Changing an antibody against a DUF4440 domain-containing protein

The target is a DUF4440 domain-containing protein from a Gammaproteobacteria bacterium: MAENLLKKWETCLNNGDLNGIVELYADNAVLWGTFSDIIRDNPELIREYFEALFLRENLNVKFGSSNLRSFGEAAIYSGDYEFSYQGDEKVSCPARFSFVFYKDESGQYRIIDHHSSLVPGAC

The starting antibody Fv, numbered sequentially along each chain: VH: EVQLQQSGADLVKPGASVKLSCTASGFTLRNYLLHWVKQRPEQGLEWIGRIAPTNRDTKYDPKFQGKATITTDTSSNTAYLQLSSLTSEDTAVYYCASSDIDYLAGMDYWGQGTSVTVSS VL: DIQMTQSPASLSASVGETVTITCRASGNIHRSVAWYQQKQGKSPQLLVYSASNLADGVPSRFSGSGSGTQYSLKINSLQPEDFGSYYCQHMFLYPATFGGGTKLEIK

Predicted complex (target, then binder):
């Protein structure tokens, strides 16, 4: 269930699907994005984060290792991924993440917390 | 060396339009935002809006909706500000400035400014 | 939209003094504040970004601070080349509005 959401997140990101990726986040979600130094703790801020992210040409994410842990209504994915995009030359930004998914009252999983940080010294 | 070079001064009549240019050198605009800022004589700075050249996405201050149009020509590494239906309130220096695509890091490069004078 | 209230509007100080300029945001801007210096007849120049990070080449006598809705720019040991106008700007959400400015005059 939560594994499918991570794949959907990856697909939305790689397709530049702003509405699709934002819909994966709960209304009360918190995001610490890879490319932003401020907390995104409401839907408007989360949308603005992805709007800025998708301004990058040829933006792509490639998932590496991941680890799933389940805790009742919550699931935690921890792992690493690498963002790439076209600057003057190709830019590669390896990062580490945690996603927390929570099953809402309709039985649908949503992202309630997403923390992502660059590998130190990266990009 | 990174530079933003703006077009020269304009003297224009009320009701006309003007199109200002801002050309980047030393970098491509691909992963930057290009902002326009207005400064009336002896007044402060007003943010007009910005464009992301990669996909031409624009954002404007509501005060400039309908007055200002920001465009880009990525082949010439140039952004433009068009001002329509000019009045004396449009007499100002107009700056272009660039920021990282994460605009939260501030506008770190500024053009030299273009003076627009609206008089009859 | 978030408004930036900058104070004072004008300030006179002597070389060697320490001055502080403040900006208040109408809502939490999460340290997404930039400060600019503009000398007479010149383009603005970035001094501070993200509330407290000095831009490249800015002397260490400049410092920024603050959180939430309250932010400050401090100039220690004021030098003759520091006179001019100073502006804060939030870059939190669009529109990215400026404060009204502070004109710093050296006595």
């Amino acid at each position: 269930m939560a594994e499918n959401l991570l794949k959907k997140w990856e697909t939305c990101l790689n397709n530049g699907d702003l509405n699709g990726i934002v819909e994966l986040y709960a209304d009360n979600a918190v995001l610490w994005g890879t490319f932003s130094d401020i907390i995104r703790d409401n839907p408007e801020l989360i949308r603005e984060y992805f709007e800025a992210l998708f301004l990058r040409e040829n933006l792509n994410v490639k998932f590496g290792s991941s680890n799933l842990r389940s805790f009742g209504e919550a699931a935690i994915y921890s792992g690493d991924y690498e963002f790439s995009y076209q600057g003057d030359e190709k830019v590669s930004c390896p990062a580490r993440f945690s996603f927390v998914f929570y099953k809402d009252e309709s039985g649908q999983y949503r992202i309630i917390d997403h923390h992502s940080s660059l590998v130190p010294g990266a990009c | 060396e990174v530079q933003l070079q703006q077009s020269g001064a304009d003297l224009v009549k009320p009701g006309a339009s003007v199109k200002l240019s801002c050309t980047a050198s030393g970098f491509t605009l691909r992963n930057y935002l290009l902002h326009w800022v207005k400064q009336r004589p002896e007044q402060g700075l007003e943010w007009i809006g910005r464009i992301a050249p990669t996909n031409r996405d624009t954002k404007y201050d509501p005060k400039f909706q309908g007055k200002a149009t920001i465009t880009t020509d990525t082949s010439s590494n140039t952004a433009y500000l068009q001002l329509s239906s000019l009045t004396s309130e449009d007499t100002a220096v107009y700056y272009c400035a660039s920021s990282d695509i994460d605009y939260l890091a501030g506008m770190d490069y500024w053009g030299q400014g273009t003076s627009v004078t609206v008089s009859s | 939209d978030i408004q930036m209230t900058q104070s004072p509007a004008s300030l006179s100080a002597s070389v060697g003094e320490t001055v502080t300029i403040t900006c208040r945001a109408s809502g939490n801007i999460h340290r997404s504040v930039a400060w600019y210096q503009q000398k007479q007849g010149k383009s603005p120049q970035l001094l501070v970004y993200s509330a407290s990070n000095l831009a490249d080449g800015v002397p260490s006598r400049f410092s920024g601070s603050g959180s939430g809705t309250q932010y400050s720019l401090k100039i220690n040991s004021l030098q003759p080349e520091d006179f001019g106008s100073y502006y804060c700007q939030h870059m939190f959400l669009y529109p990215a509005t400026f404060g009204g400015g502070t004109k710093l005059e050296i006595k």

All structures and outcomes here come from computer predictions of the binding interface, not from measurements.

1. Q: What happens with heavy Tyr103 to Leu, heavy Leu104 to Ile and light Ser50 to Thr? A: Predicted binding is weaker than for the starting design, which remains the running best. There, Leu104 in CDR-H3 rests against target Ile38, while Tyr103 and Ser50 graze target Glu48 and Asp37, respectively. The mutant cannot be placed reliably, so its contacts are unknown.

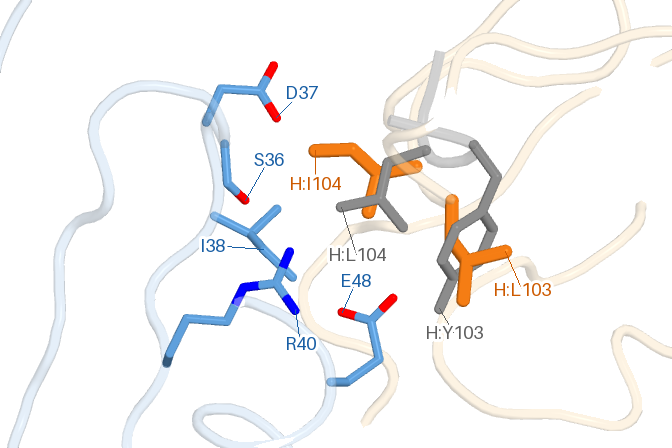
Heavy Tyr103 to Leu and Leu104 to Ile near target Asp37, Ile38 and Glu48, with old side chains gray, new ones orange and target residues blue. The close-ups each come from a single predicted structure, whose polar contacts are dashed; a bond that most other predictions lack is treated as absent in the text.

2. Q: What about heavy Asn31 to Arg, Ala52 to Leu and Thr54 to Tyr? A: This mutant scores far below the running best. Asn31 in CDR-H1 originally skims target Tyr85, Gln86 and Gly87, while Ala52 and Thr54 in CDR-H2 meet target Leu55 and Glu57. Every replacement is larger, so crowding is plausible, but no dependable pose confirms it.

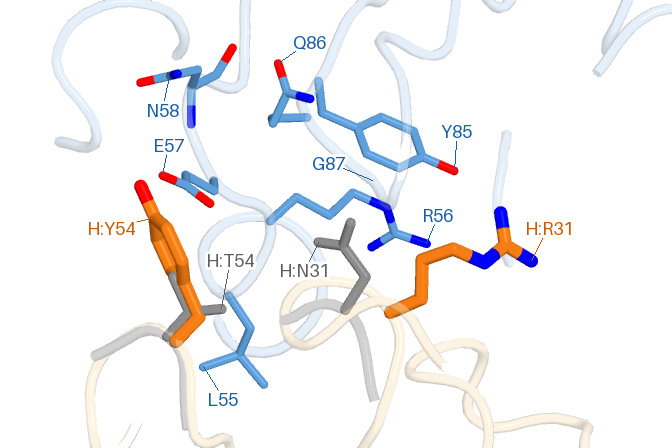
Heavy Asn31 to Arg and Thr54 to Tyr, overlaid on the earlier pose near target Leu55, Glu57 and Gln86.

3. Q: How do heavy Asn31 to Gln, Arg50 to Lys and Leu104 to Val fare? A: Predicted affinity is much lower, and the pose is uncertain. These conservative changes lengthen Asn31 beside the target, shorten Leu104 at target Ile38 and keep the charge of Arg50, which has no consistent target contact. Their effects cannot be separated.

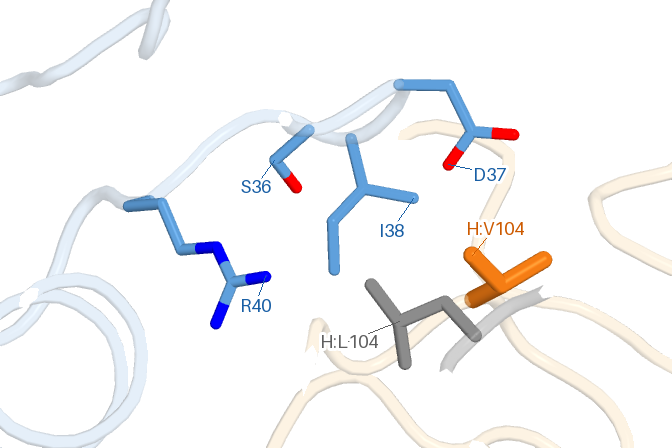
Heavy Leu104 to Val near target Ser36, Asp37 and Ile38.

4. Q: And heavy Asp100 to Thr, heavy Leu104 to Ile and light Tyr94 to Pro? A: The prediction is about level, so the running best stays. Ile104 lies against target Ser36 and Asp37 instead of Ile38, and the other two positions make no lasting target contact before or after. Isoleucine seems tolerable at 104, at least in this company.

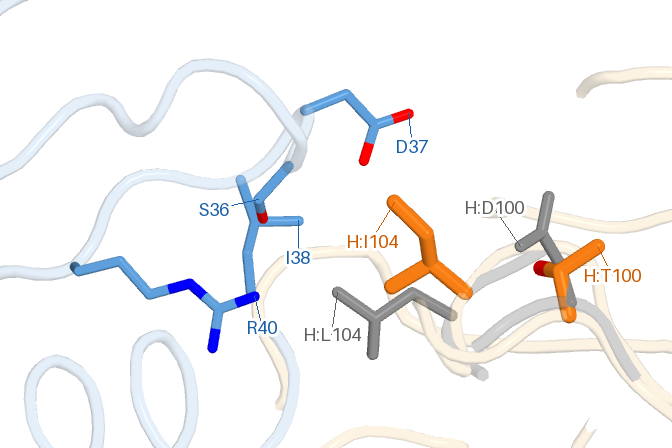
Heavy Leu104 to Ile and Asp100 to Thr, with target Ser36, Asp37 and Ile38.

5. Q: What follows from heavy Arg50 to Ile, Lys59 to Tyr and Ile101 to Tyr? A: The mutant comes out behind in the prediction. Tyrosine cannot reproduce the salt bridge from Lys59 to target Glu51, and it adds bulk where Ile101 meets target Leu55. Either could matter, as could losing Arg50, but the new pose is too uncertain to tell.

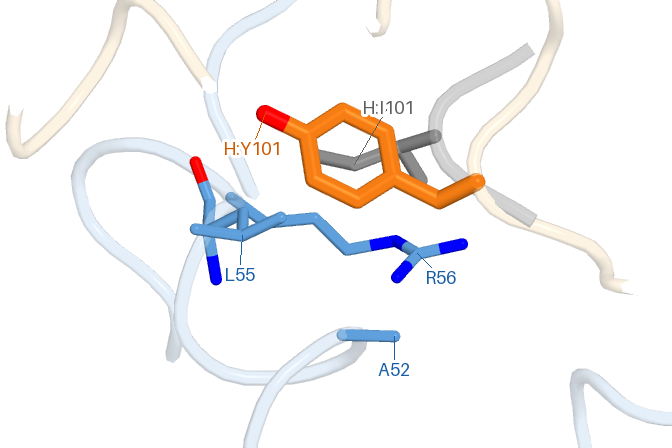
Heavy Ile101 to Tyr, overlaid on the earlier pose near target Ala52, Leu55 and Arg56.

6. Q: What does heavy Arg30 to Leu do alone? A: It is predicted to diminish binding. Arg30 in CDR-H1 forms a salt bridge with target Glu57 and a hydrogen bond to the backbone of target Gly87. Leucine's side chain can do neither, which may explain why no convincing pose emerges.

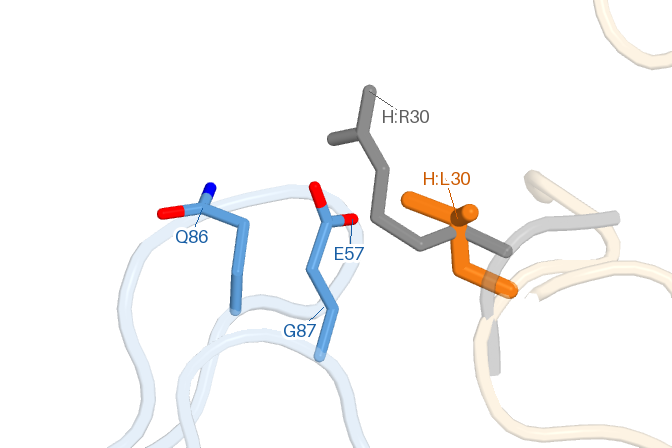
Heavy Arg30 to Leu near target Glu57, Gln86 and Gly87.

7. Q: How about heavy Gly106 to Tyr? A: Predicted binding is far weaker, with no reliable placement. Gly106 has no regular contact with the target, so lost contacts are not the explanation. CDR-H3 may need glycine's small size or backbone freedom here.

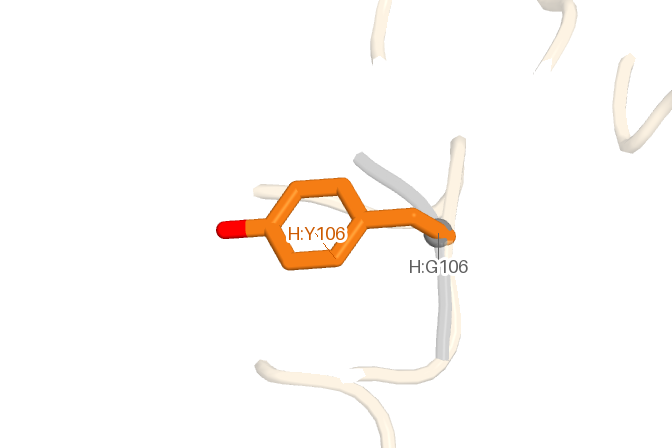
Heavy Gly106 to Tyr, overlaid on the earlier pose, with no target residue close enough to draw.

8. Q: Where does heavy Arg50 to Phe land? A: Far below the running best in the prediction, and without a settled pose. Arg50 holds no target residue consistently, yet this change isolates its importance. It may support the shape of the surrounding loops.

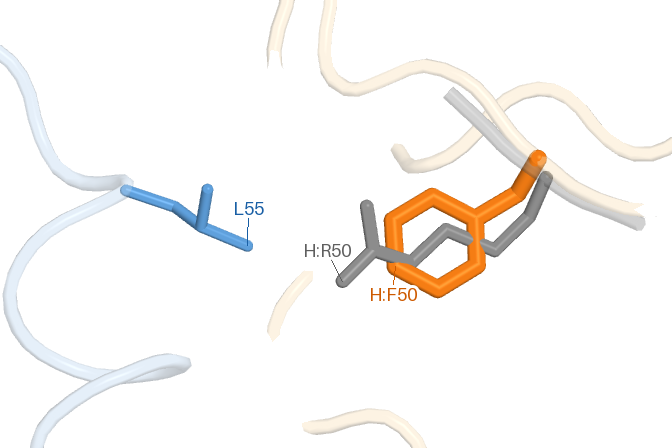
Heavy Arg50 to Phe near target Leu55.

9. Q: What is the effect of heavy Asn31 to Arg by itself? A: Predicted affinity is much lower, and the mutant's position is unresolved. Asn31 only brushes target Tyr85 to Gly87, but a longer side chain may not fit there. That would also agree with mutant 2 and with the glutamine in mutant 3.

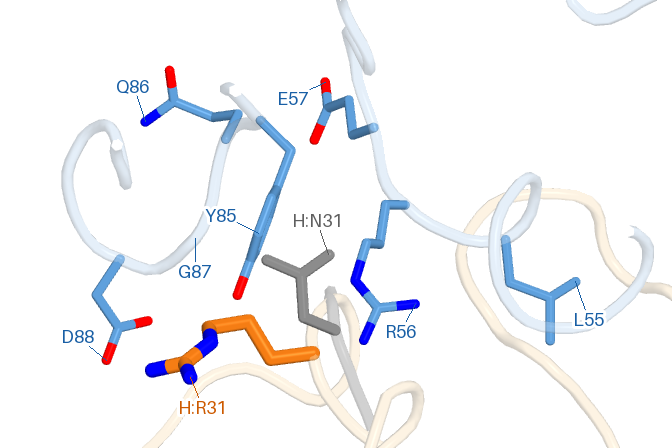
Heavy Asn31 to Arg, overlaid on the earlier pose near target Tyr85, Gln86, Gly87 and Asp88.

10. Q: What comes of heavy Met107 to Phe? A: Predicted binding is essentially unchanged, and the change is not kept. Neither CDR-H3 side chain engages the target steadily. Elsewhere, heavy Asp102 gains contact with target Phe35, light His30 with target Ile39 and light Leu93 with target Leu45, without a net benefit.

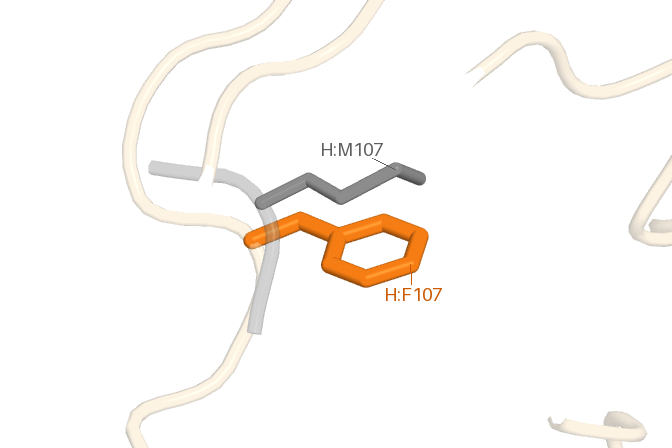
Heavy Met107 to Phe, with no target residue close enough to draw.

11. Q: What about heavy Arg30 to Tyr with light Ser50 to Gln and Tyr94 to Glu? A: The combination is predicted to diminish binding sharply, leaving no trustworthy pose. It removes the charge that pairs with target Glu57, enlarges Ser50 beside target Asp37 and adds an acid near an already acidic surface. Any of these might contribute.

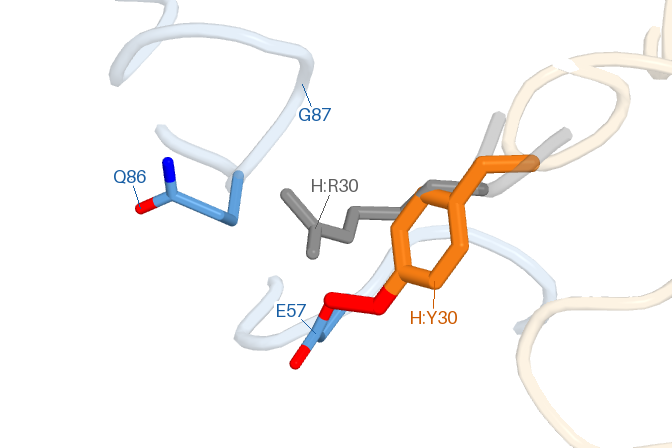
Heavy Arg30 to Tyr near target Glu57, Gln86 and Gly87.

12. Q: How do heavy Leu33 to Phe, heavy Arg50 to Leu and light Phe92 to Met compare? A: They score below the running best. Leu33 originally grazes target Leu55, and Phe92 in CDR-L3 leans on target Leu45. The new contacts cannot be read reliably, although every mutant so far that replaces Arg50 has fallen behind.

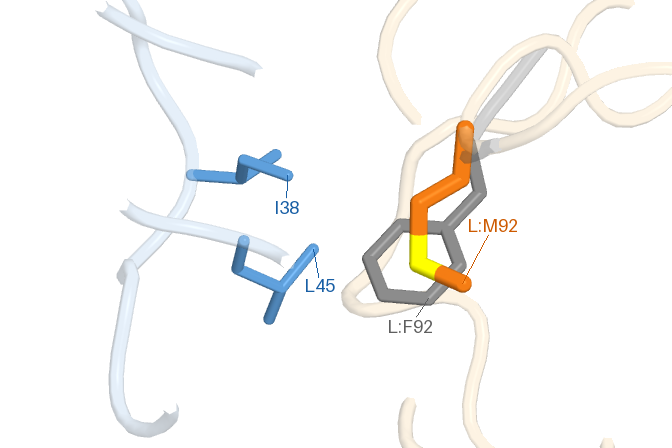
Light Phe92 to Met near target Ile38 and Leu45.

13. Q: What does heavy Ala105 to Tyr do? A: It comes out ahead in the prediction and becomes the running best. Neither residue makes lasting contact with the target. Heavy Asp102 gains contact with target Phe35, while heavy Arg30 loses its hydrogen bond to target Gly87. Tyrosine may steady CDR-H3, but the contacts do not explain the gain, since the Phe35 contact also appears in mutant 10.

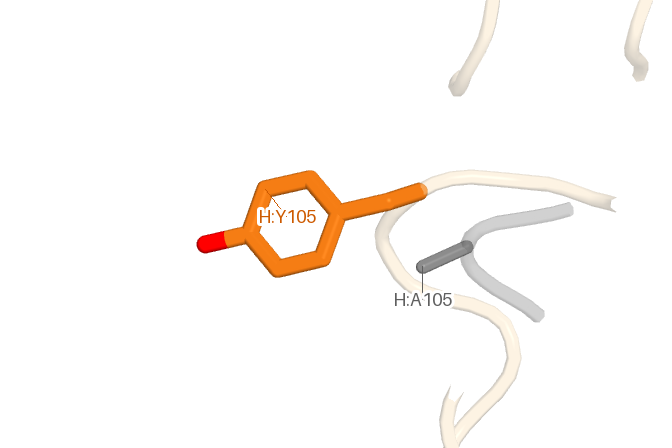
Heavy Ala105 to Tyr, with no target residue close enough to draw.

14. Q: With Tyr105 in place, what about heavy Thr54 to Arg, light Ile29 to Leu and light Phe92 to Leu? A: Predicted binding is much stronger, and all three changes join the running best. Thr54 now only skims target Leu55 and Glu57, whereas Arg54 lies along target Arg56 and Glu57, forms a salt bridge with Glu57 and hydrogen-bonds to the Gln86 backbone. Heavy Asn31 gains a hydrogen bond to target Asp88. Light Leu92 keeps target Leu45 but gives up Ile38, and position 29 still has no steady contact. Arginine's reach and charge are a plausible cause, though no mutant isolates them.

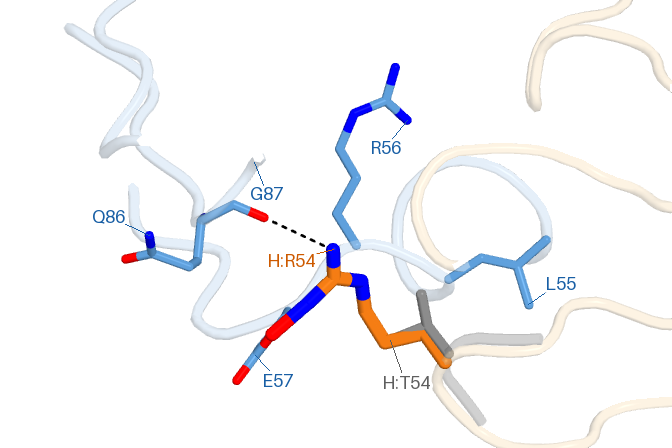
Heavy Thr54 to Arg near target Arg56, Glu57 and Gln86.

15. Q: What happens with heavy Tyr103 to Ser? A: Predicted affinity is lower, so Tyr103 stays. Neither side chain holds the target directly, but light Ser50 loses its hydrogen bond to target Asp37 while heavy Leu104 picks up target Ile38. The aromatic ring may help position neighboring loops, which would also fit mutant 1.

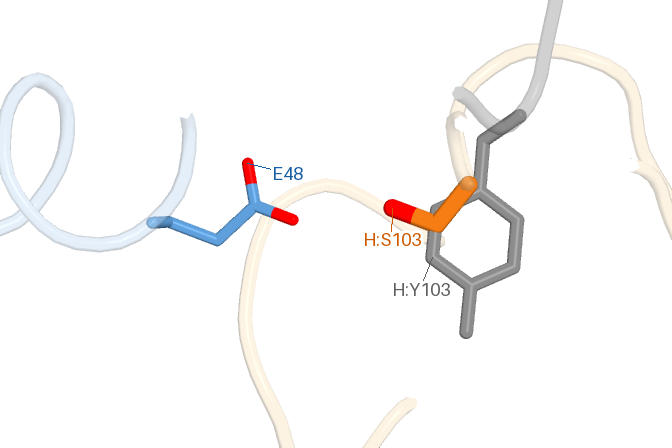
Heavy Tyr103 to Ser near target Glu48.

16. Q: And heavy Arg30 to Lys, heavy Lys59 to Asn and light His30 to Ser? A: The mutant scores far below the running best. Light His30 in CDR-L1 covers target Ile38 and Ile39, while the smaller serine reaches only Ile38. Heavy position 59 loses its light touch on target Glu51, and heavy position 30 now lacks steady contact with either side chain. Reduced hydrophobic coverage may contribute, but the changes are not separated.

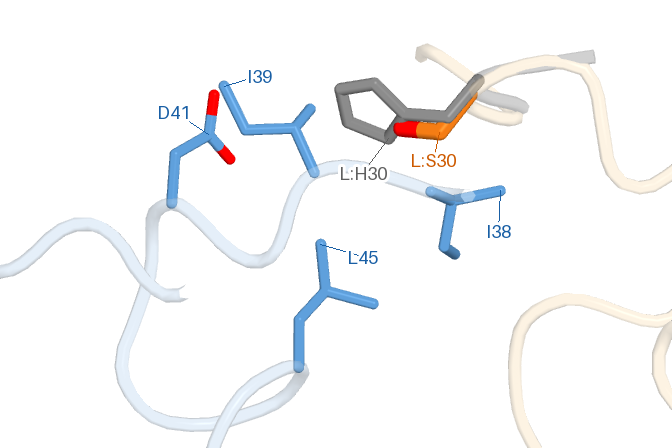
Light His30 to Ser near target Ile38 and Ile39.

The overall best is mutant 14, which comes out far ahead of the start and has a confidently predicted interface. It carries heavy Thr54 to Arg, heavy Ala105 to Tyr, light Ile29 to Leu and light Phe92 to Leu.

Its sequence is: VH: EVQLQQSGADLVKPGASVKLSCTASGFTLRNYLLHWVKQRPEQGLEWIGRIAPRNRDTKYDPKFQGKATITTDTSSNTAYLQLSSLTSEDTAVYYCASSDIDYLYGMDYWGQGTSVTVSS VL: DIQMTQSPASLSASVGETVTITCRASGNLHRSVAWYQQKQGKSPQLLVYSASNLADGVPSRFSGSGSGTQYSLKINSLQPEDFGSYYCQHMLLYPATFGGGTKLEIK

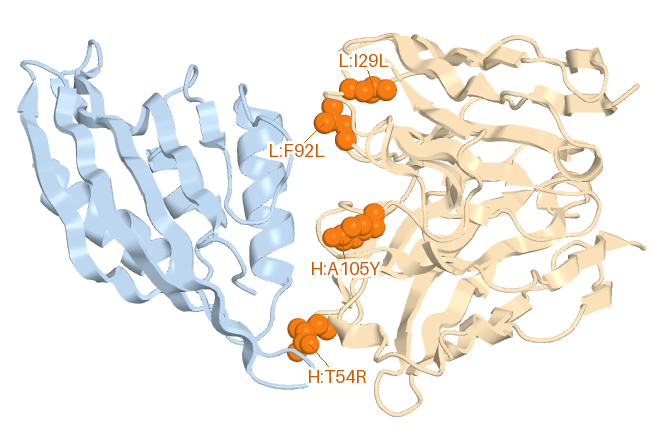
The final complex, with the target pale blue, the antibody pale orange and side chains that differ from the start as orange spheres.

The predictions favor a long, positive side chain facing target Glu57, supplied finally by heavy Arg54. Short polar partners complete the charged and hydrogen-bonded contacts: heavy Asn31 with target Asp88, light Ser50 with target Asp37, and heavy Asp102 with target Arg56.

They also favor covering the target's hydrophobic patches. Heavy Ala52 and Ile101, joined by Asp57, surround target Leu55. Light Leu92 and Leu93 cover target Leu45, light His30 spans target Ile38 and Ile39, and heavy Leu104 rests along the adjoining target Ser36 and Asp37.

Away from direct contacts, the predictions favor tyrosine at heavy 103 and 105. They argue against lengthening heavy Asn31, putting bulk at heavy Gly106, replacing heavy Arg50, or removing the charge of heavy Arg30 while it is the partner of target Glu57.